The target is the phage XkdN-like tail assembly chaperone protein (TAC), from bacteria.

Target sequence: MSKTEIIGQATPEQIQEWKGKNGGVIFKITVTDKEEKKHVCYLRKPRRKDISAASVAARVDQLKFNETLMRQCWLGGDPEIRTDDDLFLAASGQVADIVEVAEAELEKL

Starting nanobody, numbered sequentially along the chain: QLQLVESGGGLVQAGGSLRLSCTASGFTYRMGWFRQGPGKEREFVASILVPGGRTNYADSVKGRFTISRDNAKNTLYLQMNSLKSEDTAVYYCAAVREIVDLGSSSPESYDYWGKGTRVTVSS

Computed backbone of the complex, before any changes:
Amino acid sequence: MSKTEIIGQATPEQIQEWKGKNGGVIFKITVTDKEEKKHVCYLRKPRRKDISAASVAARVDQLKFNETLMRQCWLGGDPEIRTDDDLFLAASGQVADIVEVAEAELEKL
Amino acid sequence: QLQLVESGGGLVQAGGSLRLSCTASGFTYRMGWFRQGPGKEREFVASILVPGGRTNYADSVKGRFTISRDNAKNTLYLQMNSLKSEDTAVYYCAAVREIVDLGSSSPESYDYWGKGTRVTVSS
């Protein structure tokens, strides 16, 4: 029984539940710490309101965009991704990618 | 059931070029190319985020390979230039559809796989 070397990984059953409640698609953020351990969390797809709230927060403090978006869309996983500075900064590109996907899909509607 | 069908593999001399294609039977959020050389593990080559088009490359192919996509045809391409003998491998198309893992180049993060197309680079 090896150790999961992935902190915050959800069970297949939890993932199916999240997908069922959130339109069939969810996002997984994976970041690697200095000891090469992986940390994961799961977000639902951002809605127009989530992006707007994050944008408003970012006017006060640029770091607040990602923090607000992750909080608004959070399903589960390792909360250190939000609270540990190194993990939070490592996740920033993936948060940006999630926003890009969400905005592209919103424009198709 | 998403289906991925690769094509375009073949024999090419070192320094040459080859373009691989992969046609997907439905929508995907991320597509990528992996390869497996003789006696080696399957390794990441390149990926593209289907909405928005952001790309990522393994260091060993940066500047030589270009991933692209024709969204109207659901077709992924890999343009391979300046080929080396080390590029000899079976190349696999992979896709992410239901759990969108944007930060991983690991094979475990891809839900769907093609059967592969062989590329042989002769010296």

None of these binders has been made or tested, so every structure and binding effect here is a prediction.

Problem: What does p.Asp101Asn + p.Leu102Ile + p.Ser106Gly do in CDR3, the nanobody's third binding loop?

Solution: Predicted binding is essentially unchanged, and the start remains the reference, the best design so far. Binder Asn101 keeps the aspartate's contact with target Lys28 and adds a hydrogen bond to Thr30. Ile102, like the leucine, rests against target Phe27, Asp97 and Ile98, adding Gln94 and a backbone hydrogen bond with Lys28. Position 106 has no lasting contact either way. Extra contacts need not add up to a benefit.

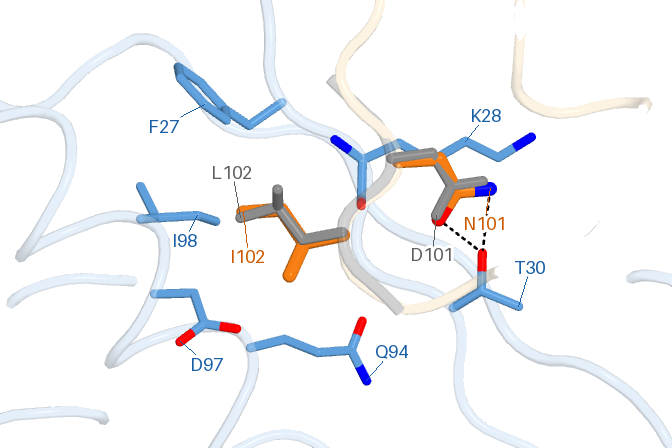
Binder p.Leu102Ile and p.Asp101Asn, with old side chains in gray, new ones in orange, and target Phe27, Lys28, Thr30, Gln94, Asp97 and Ile98 in blue. Throughout, dashed lines are the polar contacts of just the one model drawn; the text follows the consensus of the predictions, so the two can differ.

Problem: How does p.Pro51Asn, in CDR2, fare?

Solution: It is predicted to stabilize the complex and becomes the reference. Proline leans on target Val101, whereas asparagine hydrogen-bonds to neighboring Glu100 on the same helix. Binder Val50 now touches target Val101, and binder Tyr29 reaches target Phe27, so the benefit may come from both the new bond and the adjusted packing.

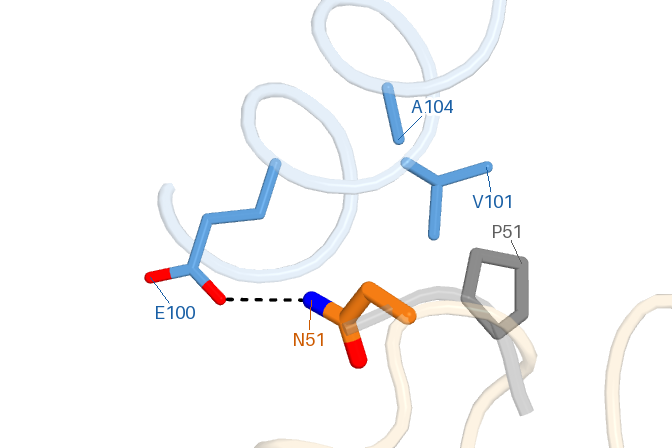
Binder p.Pro51Asn beside target Glu100, Val101 and Ala104.

Problem: What follows from p.Tyr29Phe + p.Asp101Leu + p.Leu102Val?

Solution: A large predicted loss, with no reliable placement of the binder. In the reference, CDR1 residue Tyr29 lies against target Val25, Phe27 and Val101 and hydrogen-bonds to Lys45 and Glu105. Binder Asp101 touches target Lys28, while Leu102 meets target Gln94, Asp97 and Ile98. Removing a hydroxyl, removing a charge and shortening a side chain could each contribute.

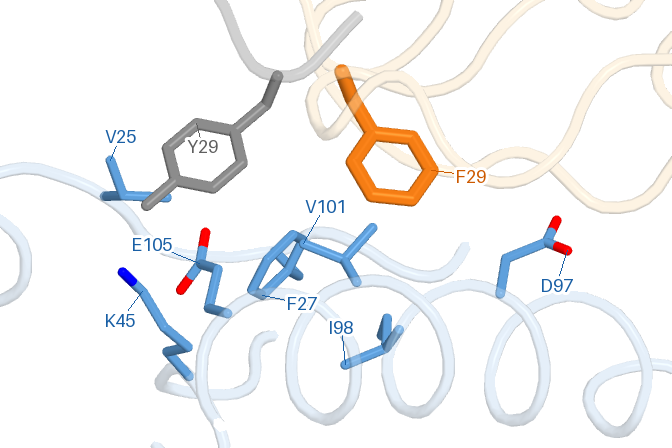
Binder p.Tyr29Phe among target residues including Val25, Phe27, Lys45, Val101 and Glu105.

Problem: What is the effect of p.Leu102Phe + p.Gly103Ser in CDR3?

Solution: Predicted binding is improved, and both mutations join the reference. Phe102 keeps the leucine's contacts with target Asp97 and Ile98, trading Gln94 and a backbone bond to Lys28 for Phe27 and Val101. The ring plausibly fills the hydrophobic space between the target's strand and helix more fully. Position 103 only grazes the target before and after, though this step cannot divide the credit.

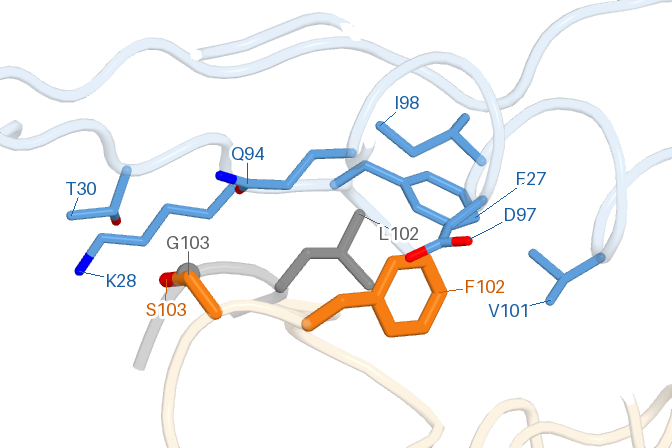
Binder p.Leu102Phe + p.Gly103Ser with target Phe27, Lys28, Thr30, Gln94, Asp97, Ile98 and Val101.

Problem: What happens when p.Asn51Pro puts the proline back?

Solution: The variant is predicted to bind much worse, so the reference keeps Asn51. The hydrogen bond to target Glu100 gives way to a contact with Val101. Binder Val50 loses target Val101, and the binder's own Phe27 loses target Glu105. A few contacts form elsewhere, including a bond from Tyr29 to target Lys45, but in this background they apparently fail to compensate.

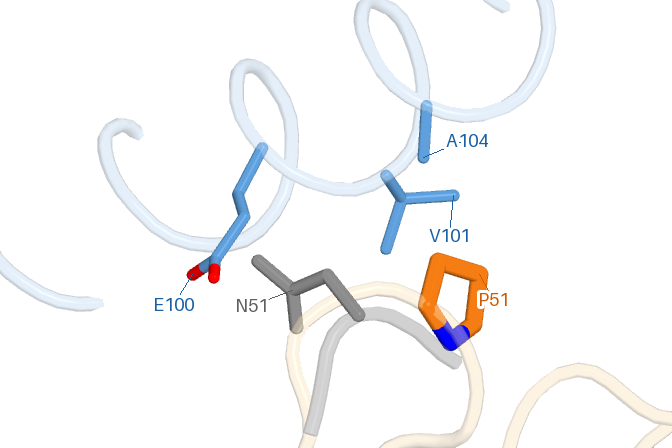
Binder p.Asn51Pro near target Glu100, Val101 and Ala104.

Problem: How does the complex respond to p.Asn51Gly + p.Val100Ala?

Solution: The pair is predicted to destabilize it severely, and no dependable bound structure emerges. Glycine lacks the amide that Asn51 offers target Glu100. Binder Val100 normally pairs its backbone with target Ile26 and Lys28 while its side chain covers Phe27. Alanine offers less surface and favors strand geometry less, which may loosen that pairing, but either mutation could be responsible.

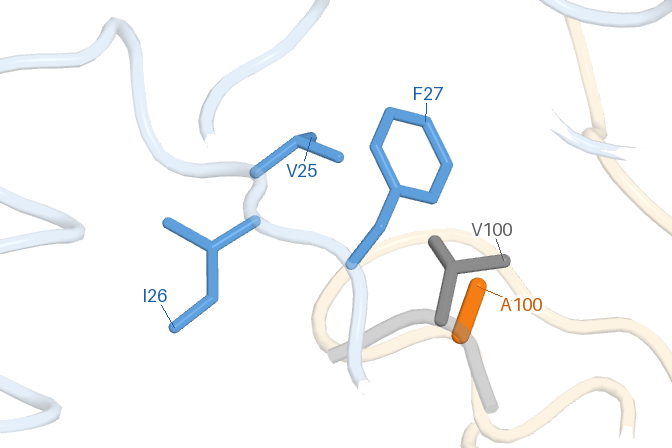
Binder p.Val100Ala alongside target Val25, Ile26 and Phe27.

Problem: Where does p.Tyr29Leu + p.Phe102Gly lead?

Solution: To sharply reduced predicted binding, with the binder's position uncertain. Both original rings touch target Phe27 and Val101, and Tyr29 also hydrogen-bonds to target Glu105. Losing them together probably leaves much of this hydrophobic patch uncovered.

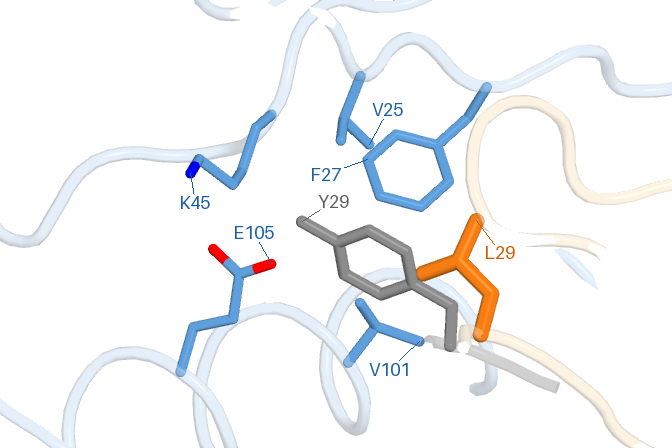
Binder p.Tyr29Leu with target Val25, Phe27, Lys45, Val101 and Glu105.

Problem: What about p.Ser106Asp, further along CDR3?

Solution: It brings a predicted loss and is set aside. Neither serine nor aspartate holds a lasting contact with the target, so direct contacts do not explain the result. The hydrogen bond between binder Asp101 and target Thr30 disappears, suggesting an indirect effect on the loop.

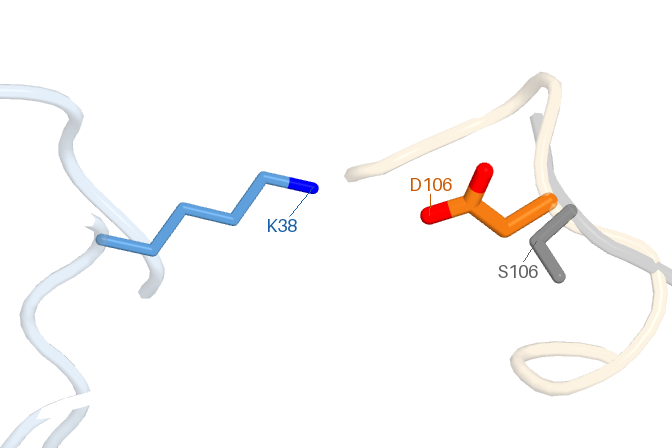
Binder p.Ser106Asp and target Lys38.

Problem: What comes of p.Ile99Val + p.Val100Ala, at adjacent CDR3 positions?

Solution: This variant is predicted to bind far worse and cannot be placed with confidence. In the reference, Ile99 nestles against target Ile15 and Ile26, and binder Val100 runs along the target strand at Phe27. Trimming both side chains may remove packing that supports the backbone hydrogen bonds, although neither mutation is examined alone.

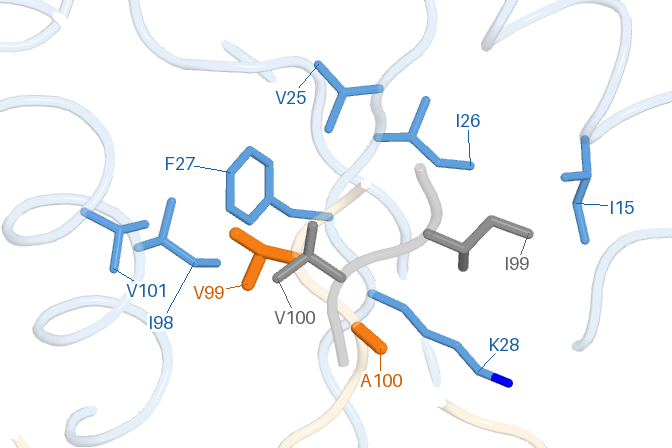
Binder p.Ile99Val + p.Val100Ala, overlaid on the earlier design's pose, with target Ile15, Val25, Ile26, Phe27, Lys28, Ile98 and Val101.

Problem: What does p.Phe102Gly do by itself?

Solution: It is predicted to destabilize the complex greatly. The ring's contacts with target Phe27, Asp97, Ile98 and Val101 vanish, and the binder adopts a different pose in which Gly102 merely brushes target Glu107. This single mutation suggests that the side chain at 102 anchors the loop, though glycine's flexibility may also matter.

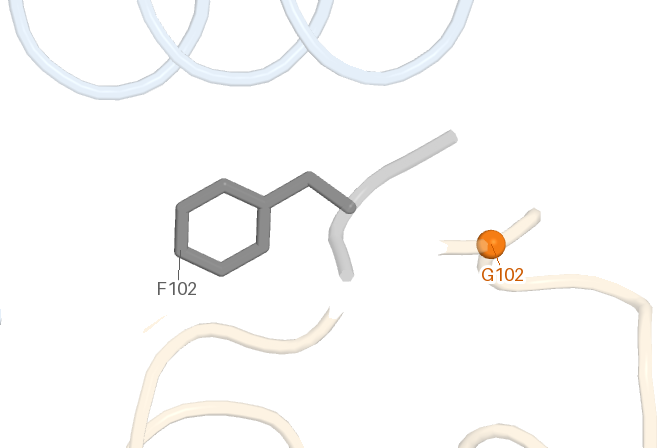
Binder p.Phe102Gly, with the old binder overlaid on the new pose and no target residue near enough to draw.

Problem: How does p.Tyr29Glu affect the design?

Solution: Predicted binding is greatly reduced, and the model finds no convincing arrangement. Tyrosine covers target Val25, Phe27 and Val101 and hydrogen-bonds to Glu105. Glutamate would put a charge on that nonpolar surface, next to another acid, which is probably unfavorable on both counts.

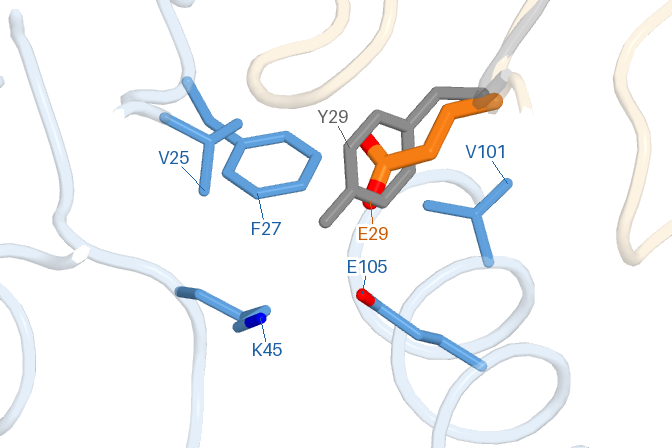
Binder p.Tyr29Glu, superimposed on the earlier design's pose, with target Val25, Phe27, Lys45, Val101 and Glu105.

Problem: What is the result of p.Glu98Thr, early in CDR3?

Solution: A predicted loss. Binder Glu98 lies against target Lys19, forms a salt bridge with it, and makes a backbone hydrogen bond with target Ile26. Threonine preserves only the backbone bond, which points to the lysine interaction as the glutamate's contribution.

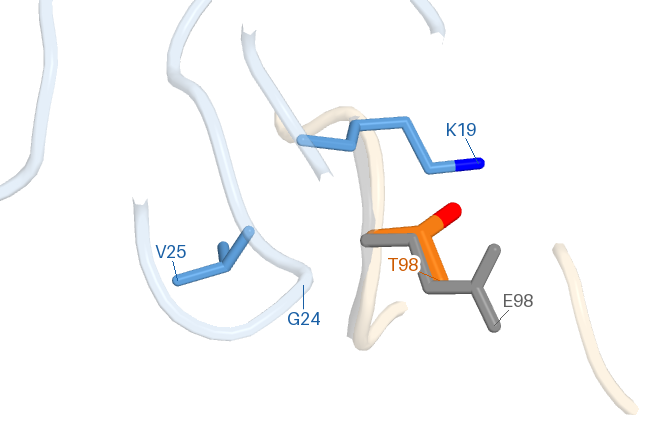
Binder p.Glu98Thr near target Lys19, Gly24 and Val25.

Problem: And p.Glu98Trp at the same position?

Solution: It is predicted to bind much worse than the reference. Tryptophan retains the backbone bond and touches target Lys19 and Gly24, but it cannot form the salt bridge. Binder Asp101 also loses its hydrogen bond to target Thr30. Bulk seems a poor substitute for a complementary charge here.

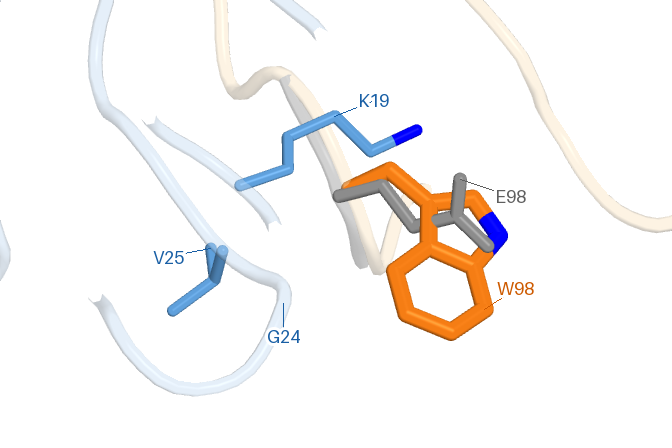
Binder p.Glu98Trp near target Lys19, Gly24 and Val25.

Problem: How does p.Arg30Lys + p.Asn51Pro + p.Ser105Thr, spanning all three loops, compare with the reference?

Solution: It gives a predicted gain and becomes the new reference. Pro51 replaces the hydrogen bond to target Glu100 with packing against both Glu100 and Val101. Binder Tyr29 gains a hydrogen bond to target Lys45, and Ser103 settles against target Gln94. Meanwhile, binder Phe27 and Tyr29 lose packing with target Glu105, as does Leu49 with target Val101.

Positions 30 and 105 have no persistent target contact before or after. Yet p.Asn51Pro alone is a large predicted loss in step 5, so one or both companions appear to change how the proline is accommodated, perhaps through loop shape.

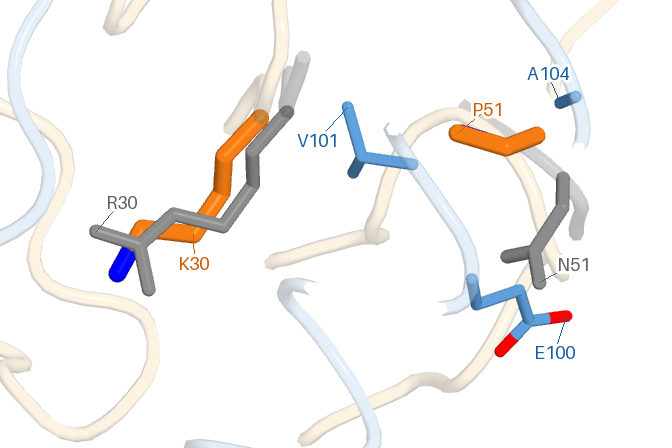
Binder p.Asn51Pro and p.Arg30Lys, with target Glu100, Val101 and Ala104.

Problem: What does p.Arg54Lys + p.Phe102Trp bring?

Solution: Predicted binding is reduced, and the reference stands. In CDR2, Lys54 maintains the arginine's salt bridge with target Asp97. Trp102 keeps all the phenylalanine's partners and adds target Gln94. However, binder Leu49 loses target Asp97, and Ser103 loses target Gln94. The larger ring may crowd its neighbors, although the lysine could share the blame.

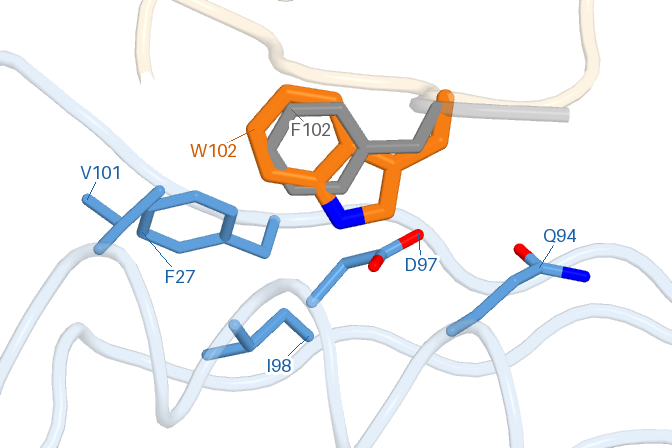
Binder p.Phe102Trp among target Phe27, Gln94, Asp97, Ile98 and Val101.

Problem: What happens with p.Tyr29Lys + p.Glu98Asp?

Solution: The predicted loss is large, and the bound geometry is unresolved. Lysine removes the ring that covers target Val25, Phe27 and Val101, and would bring a positive charge near target Lys45. Aspartate keeps the charge of Glu98 but may be too short to reach target Lys19. Their separate effects are unknown.

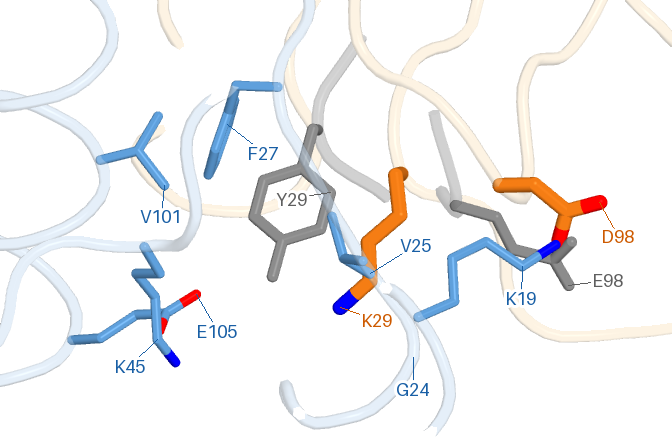
Binder p.Tyr29Lys + p.Glu98Asp with target Lys19, Gly24, Val25, Phe27, Lys45, Val101 and Glu105.

Problem: How does p.Glu98Leu + p.Phe102Arg turn out?

Solution: It is predicted to destabilize the complex strongly, leaving no trustworthy pose. Leucine cannot reproduce the salt bridge to target Lys19. Arginine might pair with target Asp97, but would also carry a charge into the space among target Phe27, Ile98 and Val101 that phenylalanine occupies. Either mismatch could account for the result.

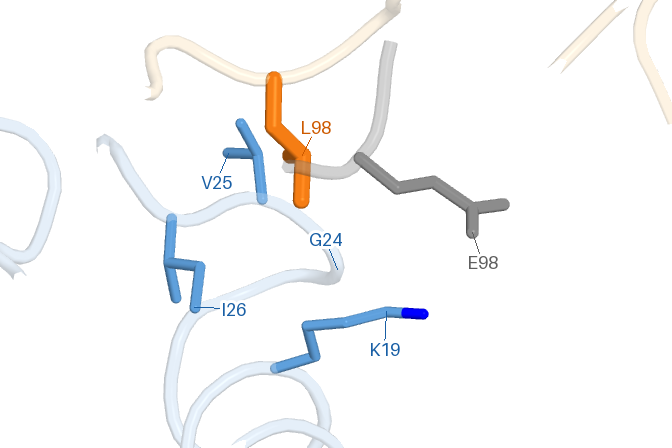
Binder p.Glu98Leu, overlaid on the earlier design's pose, with target Lys19, Gly24, Val25 and Ile26.

The best design overall is the reference from step 14: QLQLVESGGGLVQAGGSLRLSCTASGFTYKMGWFRQGPGKEREFVASILVPGGRTNYADSVKGRFTISRDNAKNTLYLQMNSLKSEDTAVYYCAAVREIVDFSSTSPESYDYWGKGTRVTVSS

It differs from the start by p.Arg30Lys + p.Leu102Phe + p.Gly103Ser + p.Ser105Thr, with position 51 back at proline. It is predicted to bind far better than the start, and its interface is modelled with confidence.

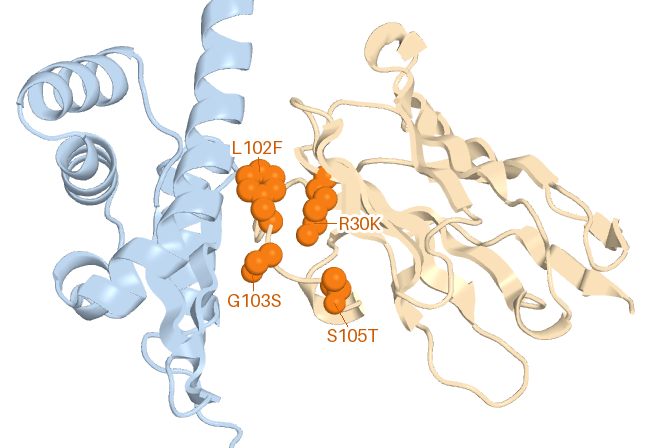
The whole final complex, with the target in pale blue, the binder in pale orange and side chains that differ from the start as orange spheres.

For this target, the predictions favor two aromatic binder residues on the patch around target Phe27 and Val101. Tyr29 combines a ring with hydrogen bonds to target Lys45 and Glu105, while Phe102 spans strand and helix. They also favor branched hydrophobic residues at binder positions 99 and 100, with isoleucine against target Ile15 and valine pairing its backbone with target Ile26 and Lys28.

Around this core, the favored design matches charges and polar groups: binder Glu98 with target Lys19, binder Arg54 with target Asp97, and binder Asp101 with target Lys28 and Thr30. Whether asparagine or proline is preferred at binder position 51 depends on the rest of the sequence.

The predictions argue against glutamate at binder position 29, glycine at 102, aspartate at 106 and giving up the glutamate at 98. On the weaker evidence of combined mutations, they also discourage other replacements of Tyr29, smaller side chains at 99 and 100, and tryptophan or arginine at 102.